The target is a ribosomal protein eL8/eL30/eS12/Gadd45 domain-containing protein from Nitrososphaerota.

Target sequence: MDVRKELGVIRLTGKYLIGFRQSYISVVRRSAKAVVLASNCPDDMRQKLELAAKISETPIIYSDLTAREIGQALGKPFSASTVAIIDPGNSSLLGEAS

Starting antibody Fv, numbered sequentially along each chain: VH: EVQLVESGGGLVQPGGSLRLSCAASEITFSDYSMRWVRQAPGKGLEWVSDISSDGSTSYADSVKGRFSISRDNSKNTMYLQMSDLRAEDTAVYYCARAEEDYYVGTDVWGQGTTVTVSS VL: DIQMTQSPASLSASVGDRVTISCQASQDIYGFLNWYQHKPGRAPKLLIFDADRLQTGVPSRFSGSGSGTHFTLTISSLQPEDIATYYCLQVYSYTLTFGGGTKVEIK

All structures and outcomes here come from computed predictions, not from measurements of binding.

## Trial 1

Problem: What happens with leucine in place of heavy-chain Tyr102 and alanine in place of light-chain Asp50?

Solution: The predicted effect is strongly negative. Tyr102, in CDR-H3, rests against target Pro42 and Met45, while Asp50 only grazes Met45. The variant has no reliable pose to explain the loss, so the starting design remains the baseline.

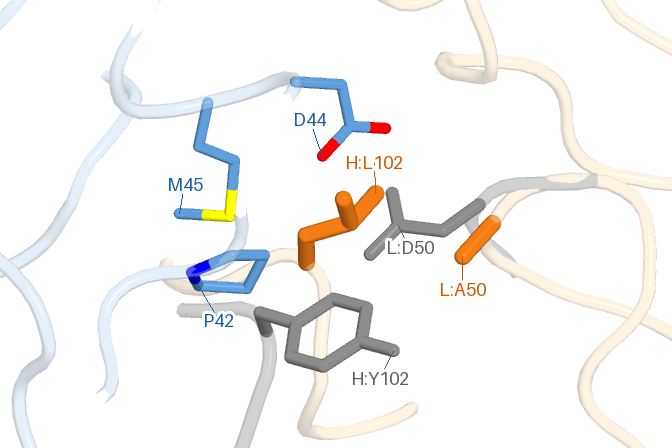
Heavy-chain Leu102 and light-chain Ala50 near target Pro42, Asp44 and Met45, with old side chains gray, new ones orange and target residues blue. Each close-up shows one of several predicted models, with close polar atoms joined by dashes; some don't hold up in repeat predictions, and the text doesn't count them.

## Trial 2

Problem: What about methionine in place of heavy-chain Tyr103 and leucine in place of light-chain Phe32?

Solution: This pair is predicted to diminish binding. Tyr103 hydrogen-bonds to the target's Asn40 backbone and touches Pro42, Ala67, Ser79 and Ser81; Phe32 meets target Phe20, Met45 and Lys48. Losing either ring could matter, but the new pose is uncertain.

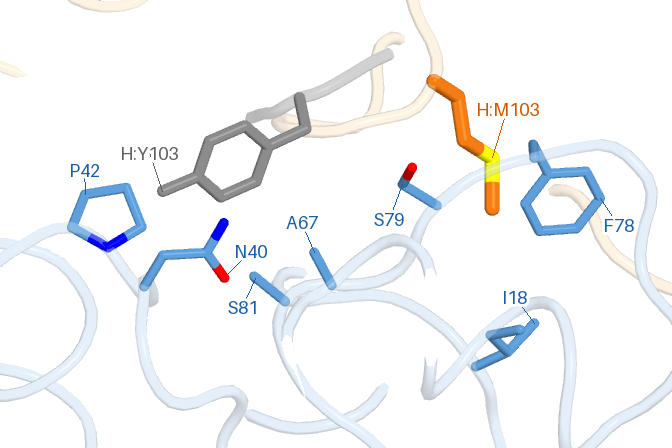
Heavy-chain Met103, overlaid on the earlier pose, near target Asn40, Pro42 and Ser81.

## Trial 3

Problem: How does the design fare with glutamine in place of heavy-chain Thr57 and isoleucine in place of light-chain Tyr94?

Solution: The modelled interface improves, making this the baseline. Gln57 keeps the backbone hydrogen bond to target Arg29. Position 94, in CDR-L3, trades packing on target Ile25 for a backbone bond to Arg21. A smaller side chain may let that loop settle closer, though either replacement could be responsible.

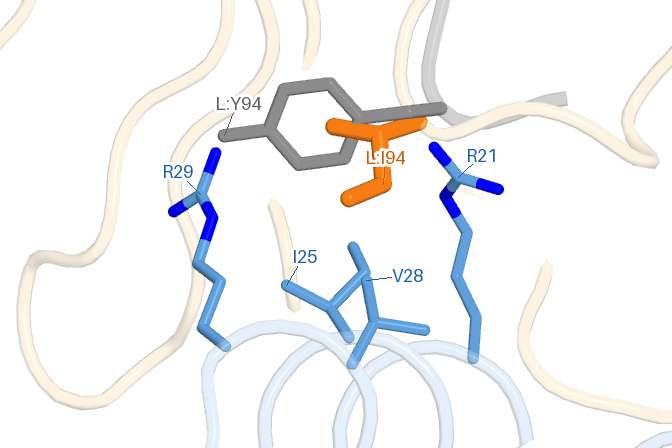
Light-chain Ile94 near target Arg21 and Ile25.

## Trial 4

Problem: What follows from threonine in place of heavy-chain Ser58 and leucine in place of heavy-chain Tyr102?

Solution: The variant is expected to be a stronger binder, and both replacements join the baseline. Ser58 hardly reaches target Arg29, whereas Thr58 hydrogen-bonds to Arg21. Leu102 preserves the nonpolar contact with target Pro42. Light-chain Gly31 also gains a backbone bond to target Asp44, while heavy-chain Tyr103 loses its bond to Asn40. Credit cannot be divided between the replacements.

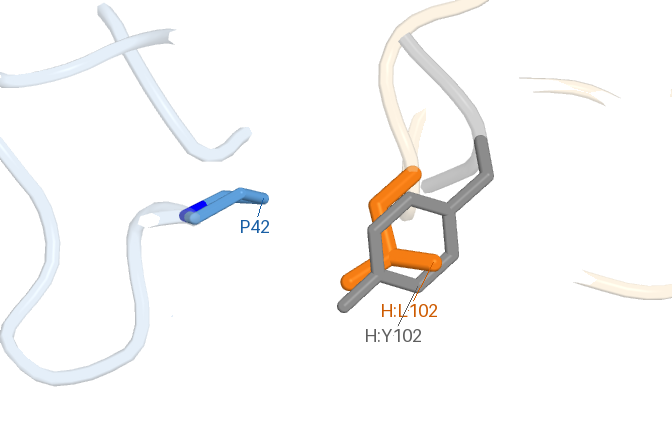
Heavy-chain Leu102 beside target Pro42.

## Trial 5

Problem: What comes of tyrosine in place of heavy-chain Glu99 and histidine in place of heavy-chain Tyr103?

Solution: The modelled interface deteriorates sharply. Glu99 hydrogen-bonds to the backbone of target Phe20 and Arg21, and Tyr103 leans on Ser79. A bulky ring may be a poor substitute for that carboxylate, but no dependable pose emerges.

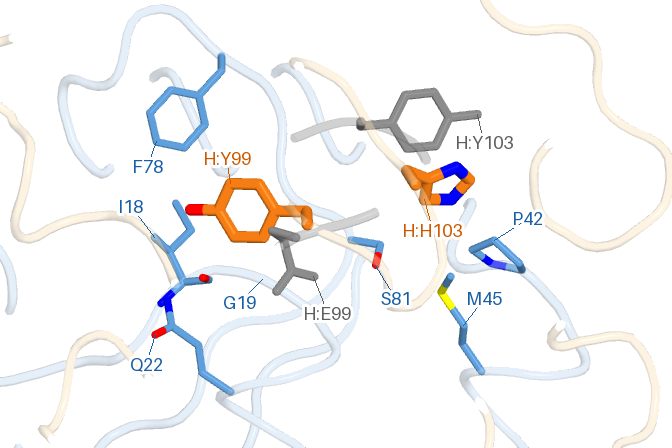
Heavy-chain Tyr99 and His103, overlaid on the earlier pose, near target Gly19, Pro42 and Phe78.

## Trial 6

Problem: What is the effect of methionine in place of heavy-chain Tyr32 and asparagine in place of heavy-chain Asp101?

Solution: It is predicted to diminish binding greatly. Met32 still touches target Phe78. Asn101 meets target Met45 but lacks aspartate's hydrogen bonds to Ser81 and the Phe20 backbone. A neutral amide may be the poorer acceptor here, though the lost ring could also count.

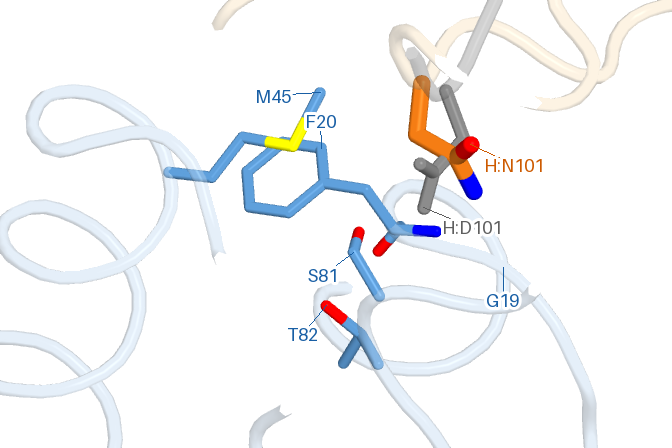
Heavy-chain Asn101 near target Phe20, Met45 and Ser81.

## Trial 7

Problem: What does alanine in place of light-chain Asp50 do alone?

Solution: It is predicted to boost binding and enters the baseline. Asp50 now sits near target Asp44, so alanine probably relieves repulsion, despite making no stable contact itself. Heavy-chain Glu100 gains backbone bonds with target Arg21, while heavy-chain Thr58 loses its bond there. Both replacements from trial 1 are now included, suggesting that their effect depends on the surrounding sequence.

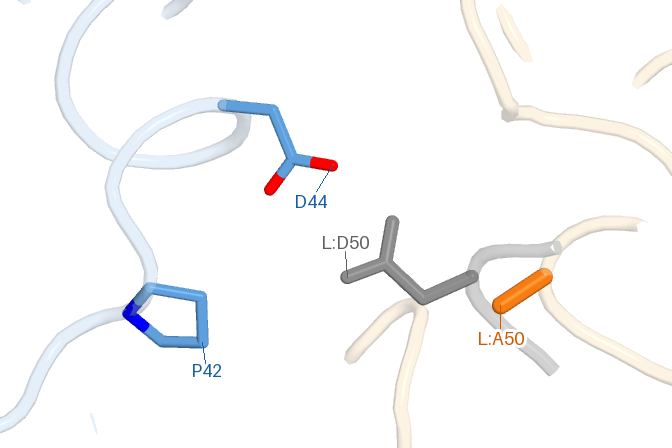
Light-chain Ala50 near target Pro42 and Asp44.

## Trial 8

Problem: What about tyrosine in place of light-chain Phe32?

Solution: The variant is expected to be a much weaker binder. This CDR-L1 ring keeps its contact with target Lys48 but loses Met45. The added hydroxyl may fit poorly against that nonpolar side chain.

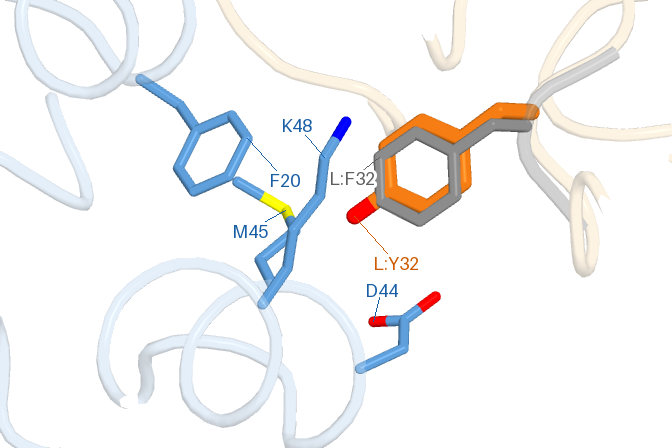
Light-chain Tyr32 near target Met45 and Lys48.

## Trial 9

Problem: How does tyrosine in place of light-chain Ile94 fare?

Solution: The predicted effect is strongly negative. Tyrosine keeps the backbone bond to target Arg21 and the packing on Ile25, but exchanges Tyr24 for Val28. Isoleucine's compact shape seems to suit this helix better, supporting a role for it in trial 3.

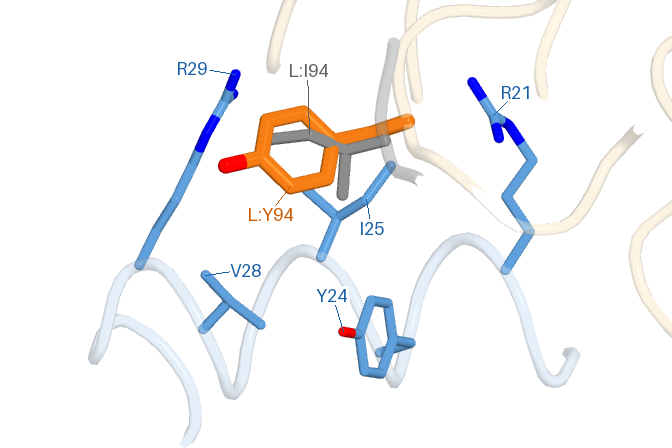
Light-chain Tyr94 near target Arg21, Tyr24, Ile25 and Val28.

## Trial 10

Problem: What happens with phenylalanine in place of heavy-chain Ser52?

Solution: The modelled interface deteriorates markedly. Serine, in CDR-H2, only brushes target Gln22 and Ile25, while phenylalanine presses on both and on Arg21. Heavy-chain Asp31 loses its hold on target Gln22 and Phe78, so the bulk may displace neighbouring contacts.

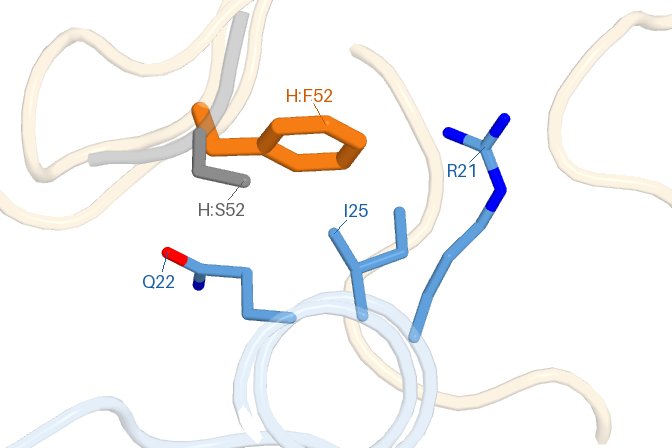
Heavy-chain Phe52 near target Arg21, Gln22 and Ile25.

## Trial 11

Problem: What follows from isoleucine in place of heavy-chain Tyr103?

Solution: A much weaker binder is expected. Tyr103 now lies against target Pro42, Asp44 and Met45 and hydrogen-bonds to Asp44. Isoleucine has neither the ring nor the hydroxyl, a plausible cause, although its pose is unresolved.

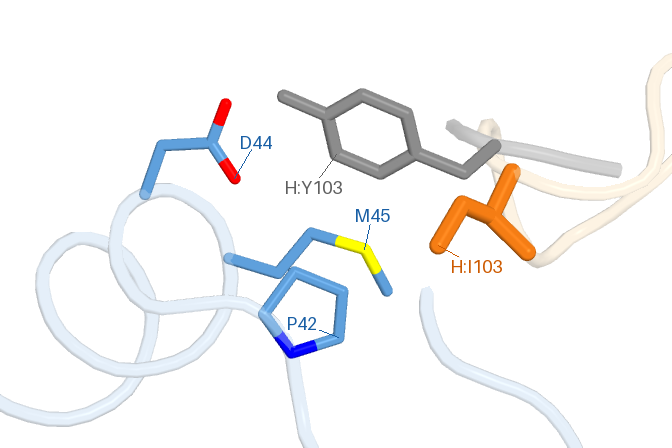
Heavy-chain Ile103, overlaid on the earlier pose, near target Pro42, Asp44 and Met45.

## Trial 12

Problem: What about aspartate in place of heavy-chain Glu99 and tryptophan in place of heavy-chain Tyr103?

Solution: Together they are predicted to diminish binding substantially. Asp99 loses a marginal contact with target Arg21. Trp103 retains tyrosine's packing but not its bond to target Asp44, and heavy-chain Glu100 loses backbone bonds to target Arg21 and Gln22. Aromatic packing alone may be insufficient.

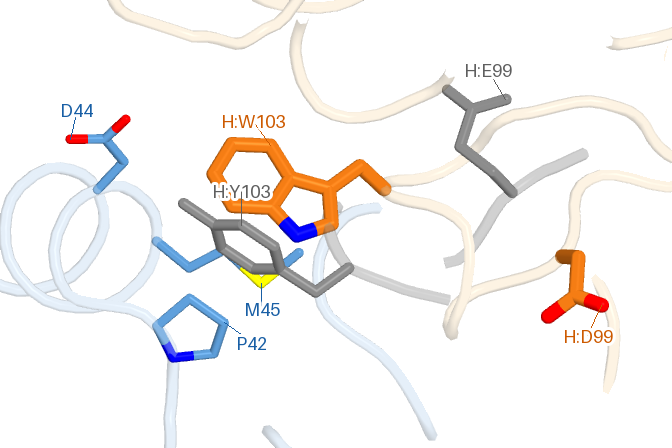
Heavy-chain Trp103 and Asp99, with the old binder overlaid on the new pose, and target Pro42, Asp44 and Met45.

## Trial 13

Problem: What comes of aspartate in place of heavy-chain Glu100 and tyrosine in place of heavy-chain Leu102?

Solution: The predicted effect is heavily negative. Asp100 makes backbone-to-backbone bonds with target Phe20 and Arg21 but lacks glutamate's side-chain bonds to Arg21 and Gln22, perhaps for want of reach. Tyr102 keeps target Met45 and adds a bond to Asp44, without rescuing the pair.

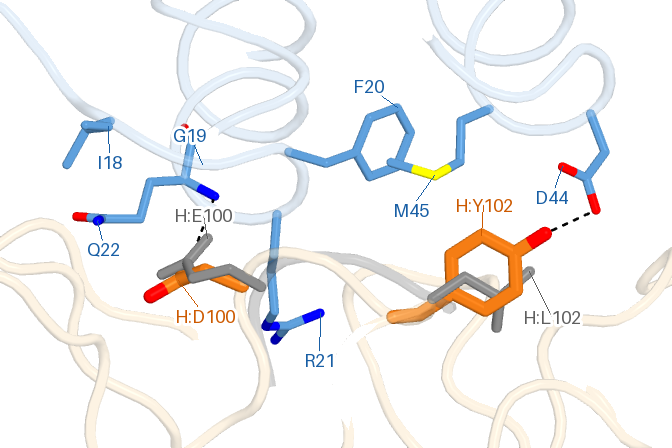
Heavy-chain Asp100 and Tyr102 near target Arg21, Gln22, Asp44 and Met45.

## Trial 14

Problem: What does glutamate in place of heavy-chain Asp54 do?

Solution: The modelled interface deteriorates considerably. Both residues touch target Leu17, so the local contacts offer no explanation. Farther away, heavy-chain Asp31 and Glu100 lose bonds to target Gln22 and Arg21, respectively.

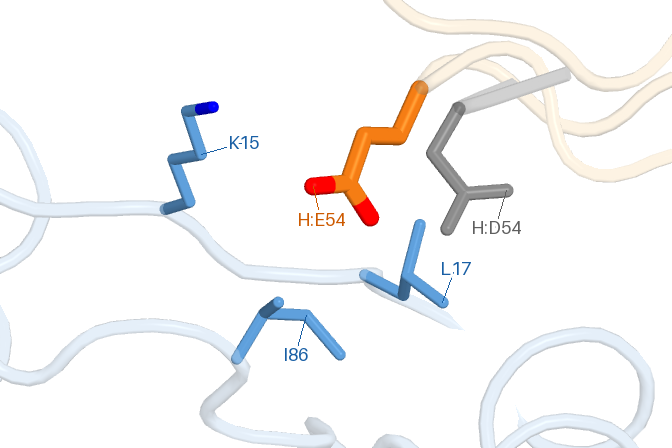
Heavy-chain Glu54 near target Lys15, Leu17 and Ile86.

## Trial 15

Problem: How does the design fare with arginine in place of both heavy-chain Ser56 and Tyr103?

Solution: It is expected to be a far weaker binder. Ser56 lies just within reach of target Arg29, where arginine could introduce repulsion, and Tyr103's ring is removed from Pro42, Asp44 and Met45. Without a trustworthy pose, both explanations are tentative.

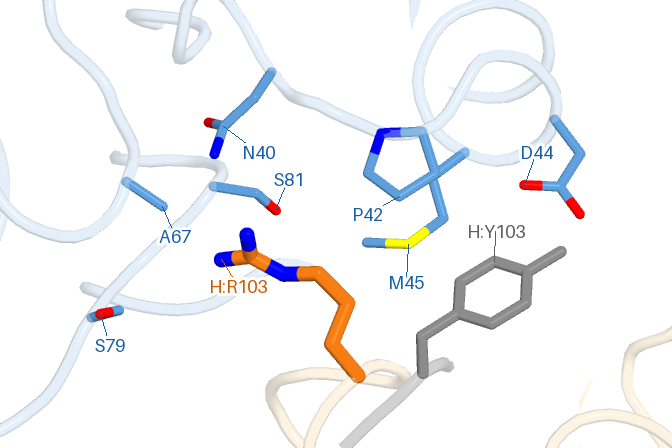
Heavy-chain Arg103, overlaid on the earlier pose, near target Pro42, Asp44 and Met45.

## Trial 16

Problem: What happens with leucine in place of heavy-chain Arg35 and arginine in place of heavy-chain Ser52?

Solution: The predicted effect is strongly negative. Leu35 removes a positive charge near target Arg21, but Arg52 brings one close to both Arg21 and Arg29. Heavy-chain Gln57 loses its bond to target Arg29. Repulsion and crowding at position 52 are plausible causes, though Leu35 is untested alone.

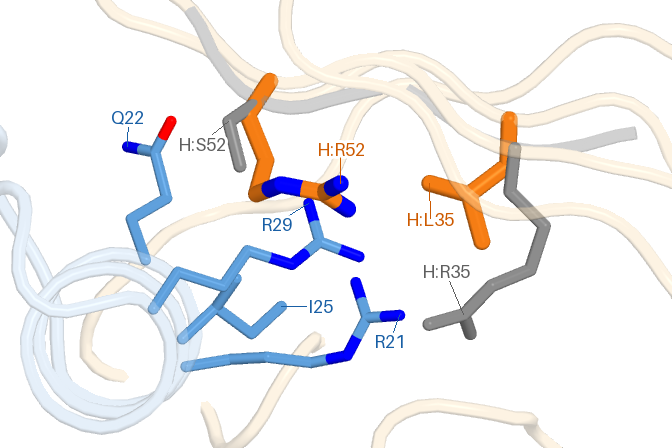
Heavy-chain Arg52 and Leu35 with target Arg21, Gln22, Ile25 and Arg29.

## What the predictions favor

The best design is the baseline from trial 7, carrying heavy-chain Gln57, Thr58 and Leu102 and light-chain Ala50 and Ile94. Its interface is confidently modelled, and it is expected to bind much more strongly than the starting design.

Final sequence: VH: EVQLVESGGGLVQPGGSLRLSCAASEITFSDYSMRWVRQAPGKGLEWVSDISSDGSQTYADSVKGRFSISRDNSKNTMYLQMSDLRAEDTAVYYCARAEEDLYVGTDVWGQGTTVTVSS VL: DIQMTQSPASLSASVGDRVTISCQASQDIYGFLNWYQHKPGRAPKLLIFAADRLQTGVPSRFSGSGSGTHFTLTISSLQPEDIATYYCLQVYSITLTFGGGTKVEIK

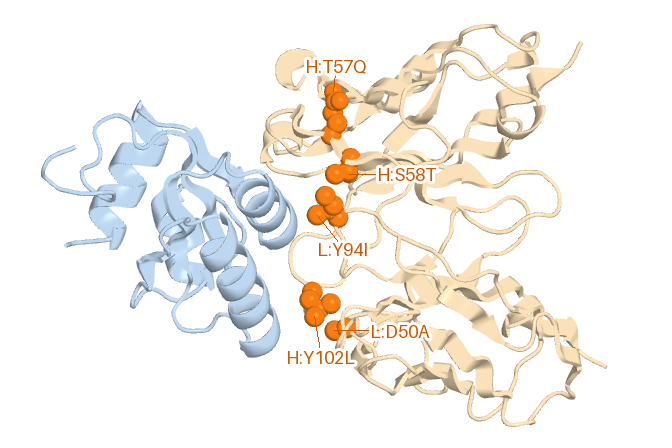
The final complex, with the target pale blue, the binder pale orange and side chains that differ from the start as orange spheres.

Around target Arg21 and Gln22, the predictions favor acidic and small polar partners: heavy-chain Glu100 for hydrogen bonds, Asp50 for a salt bridge, and Ser33 and Ser53 beside Gln22. Heavy-chain Asp31 pairs with target Lys76, and heavy-chain Asp101 bonds to the target's Phe20 backbone.

Nonpolar surfaces carry much of the rest. Heavy-chain Leu102 and light-chain Phe32 cover target Met45, light-chain Ile94 fits Tyr24 and Ile25, and heavy-chain Tyr32 meets Phe78. Heavy-chain Tyr103 combines packing with a bond to target Asp44, and every variant replacing it fares worse.

The predictions disfavor bulk at heavy-chain 52, glutamate at heavy-chain 54, tyrosine at light-chain 32 or 94, and an acid at light-chain 50, facing target Asp44. Less certainly, they argue against new positive charge near target Arg21 and Arg29.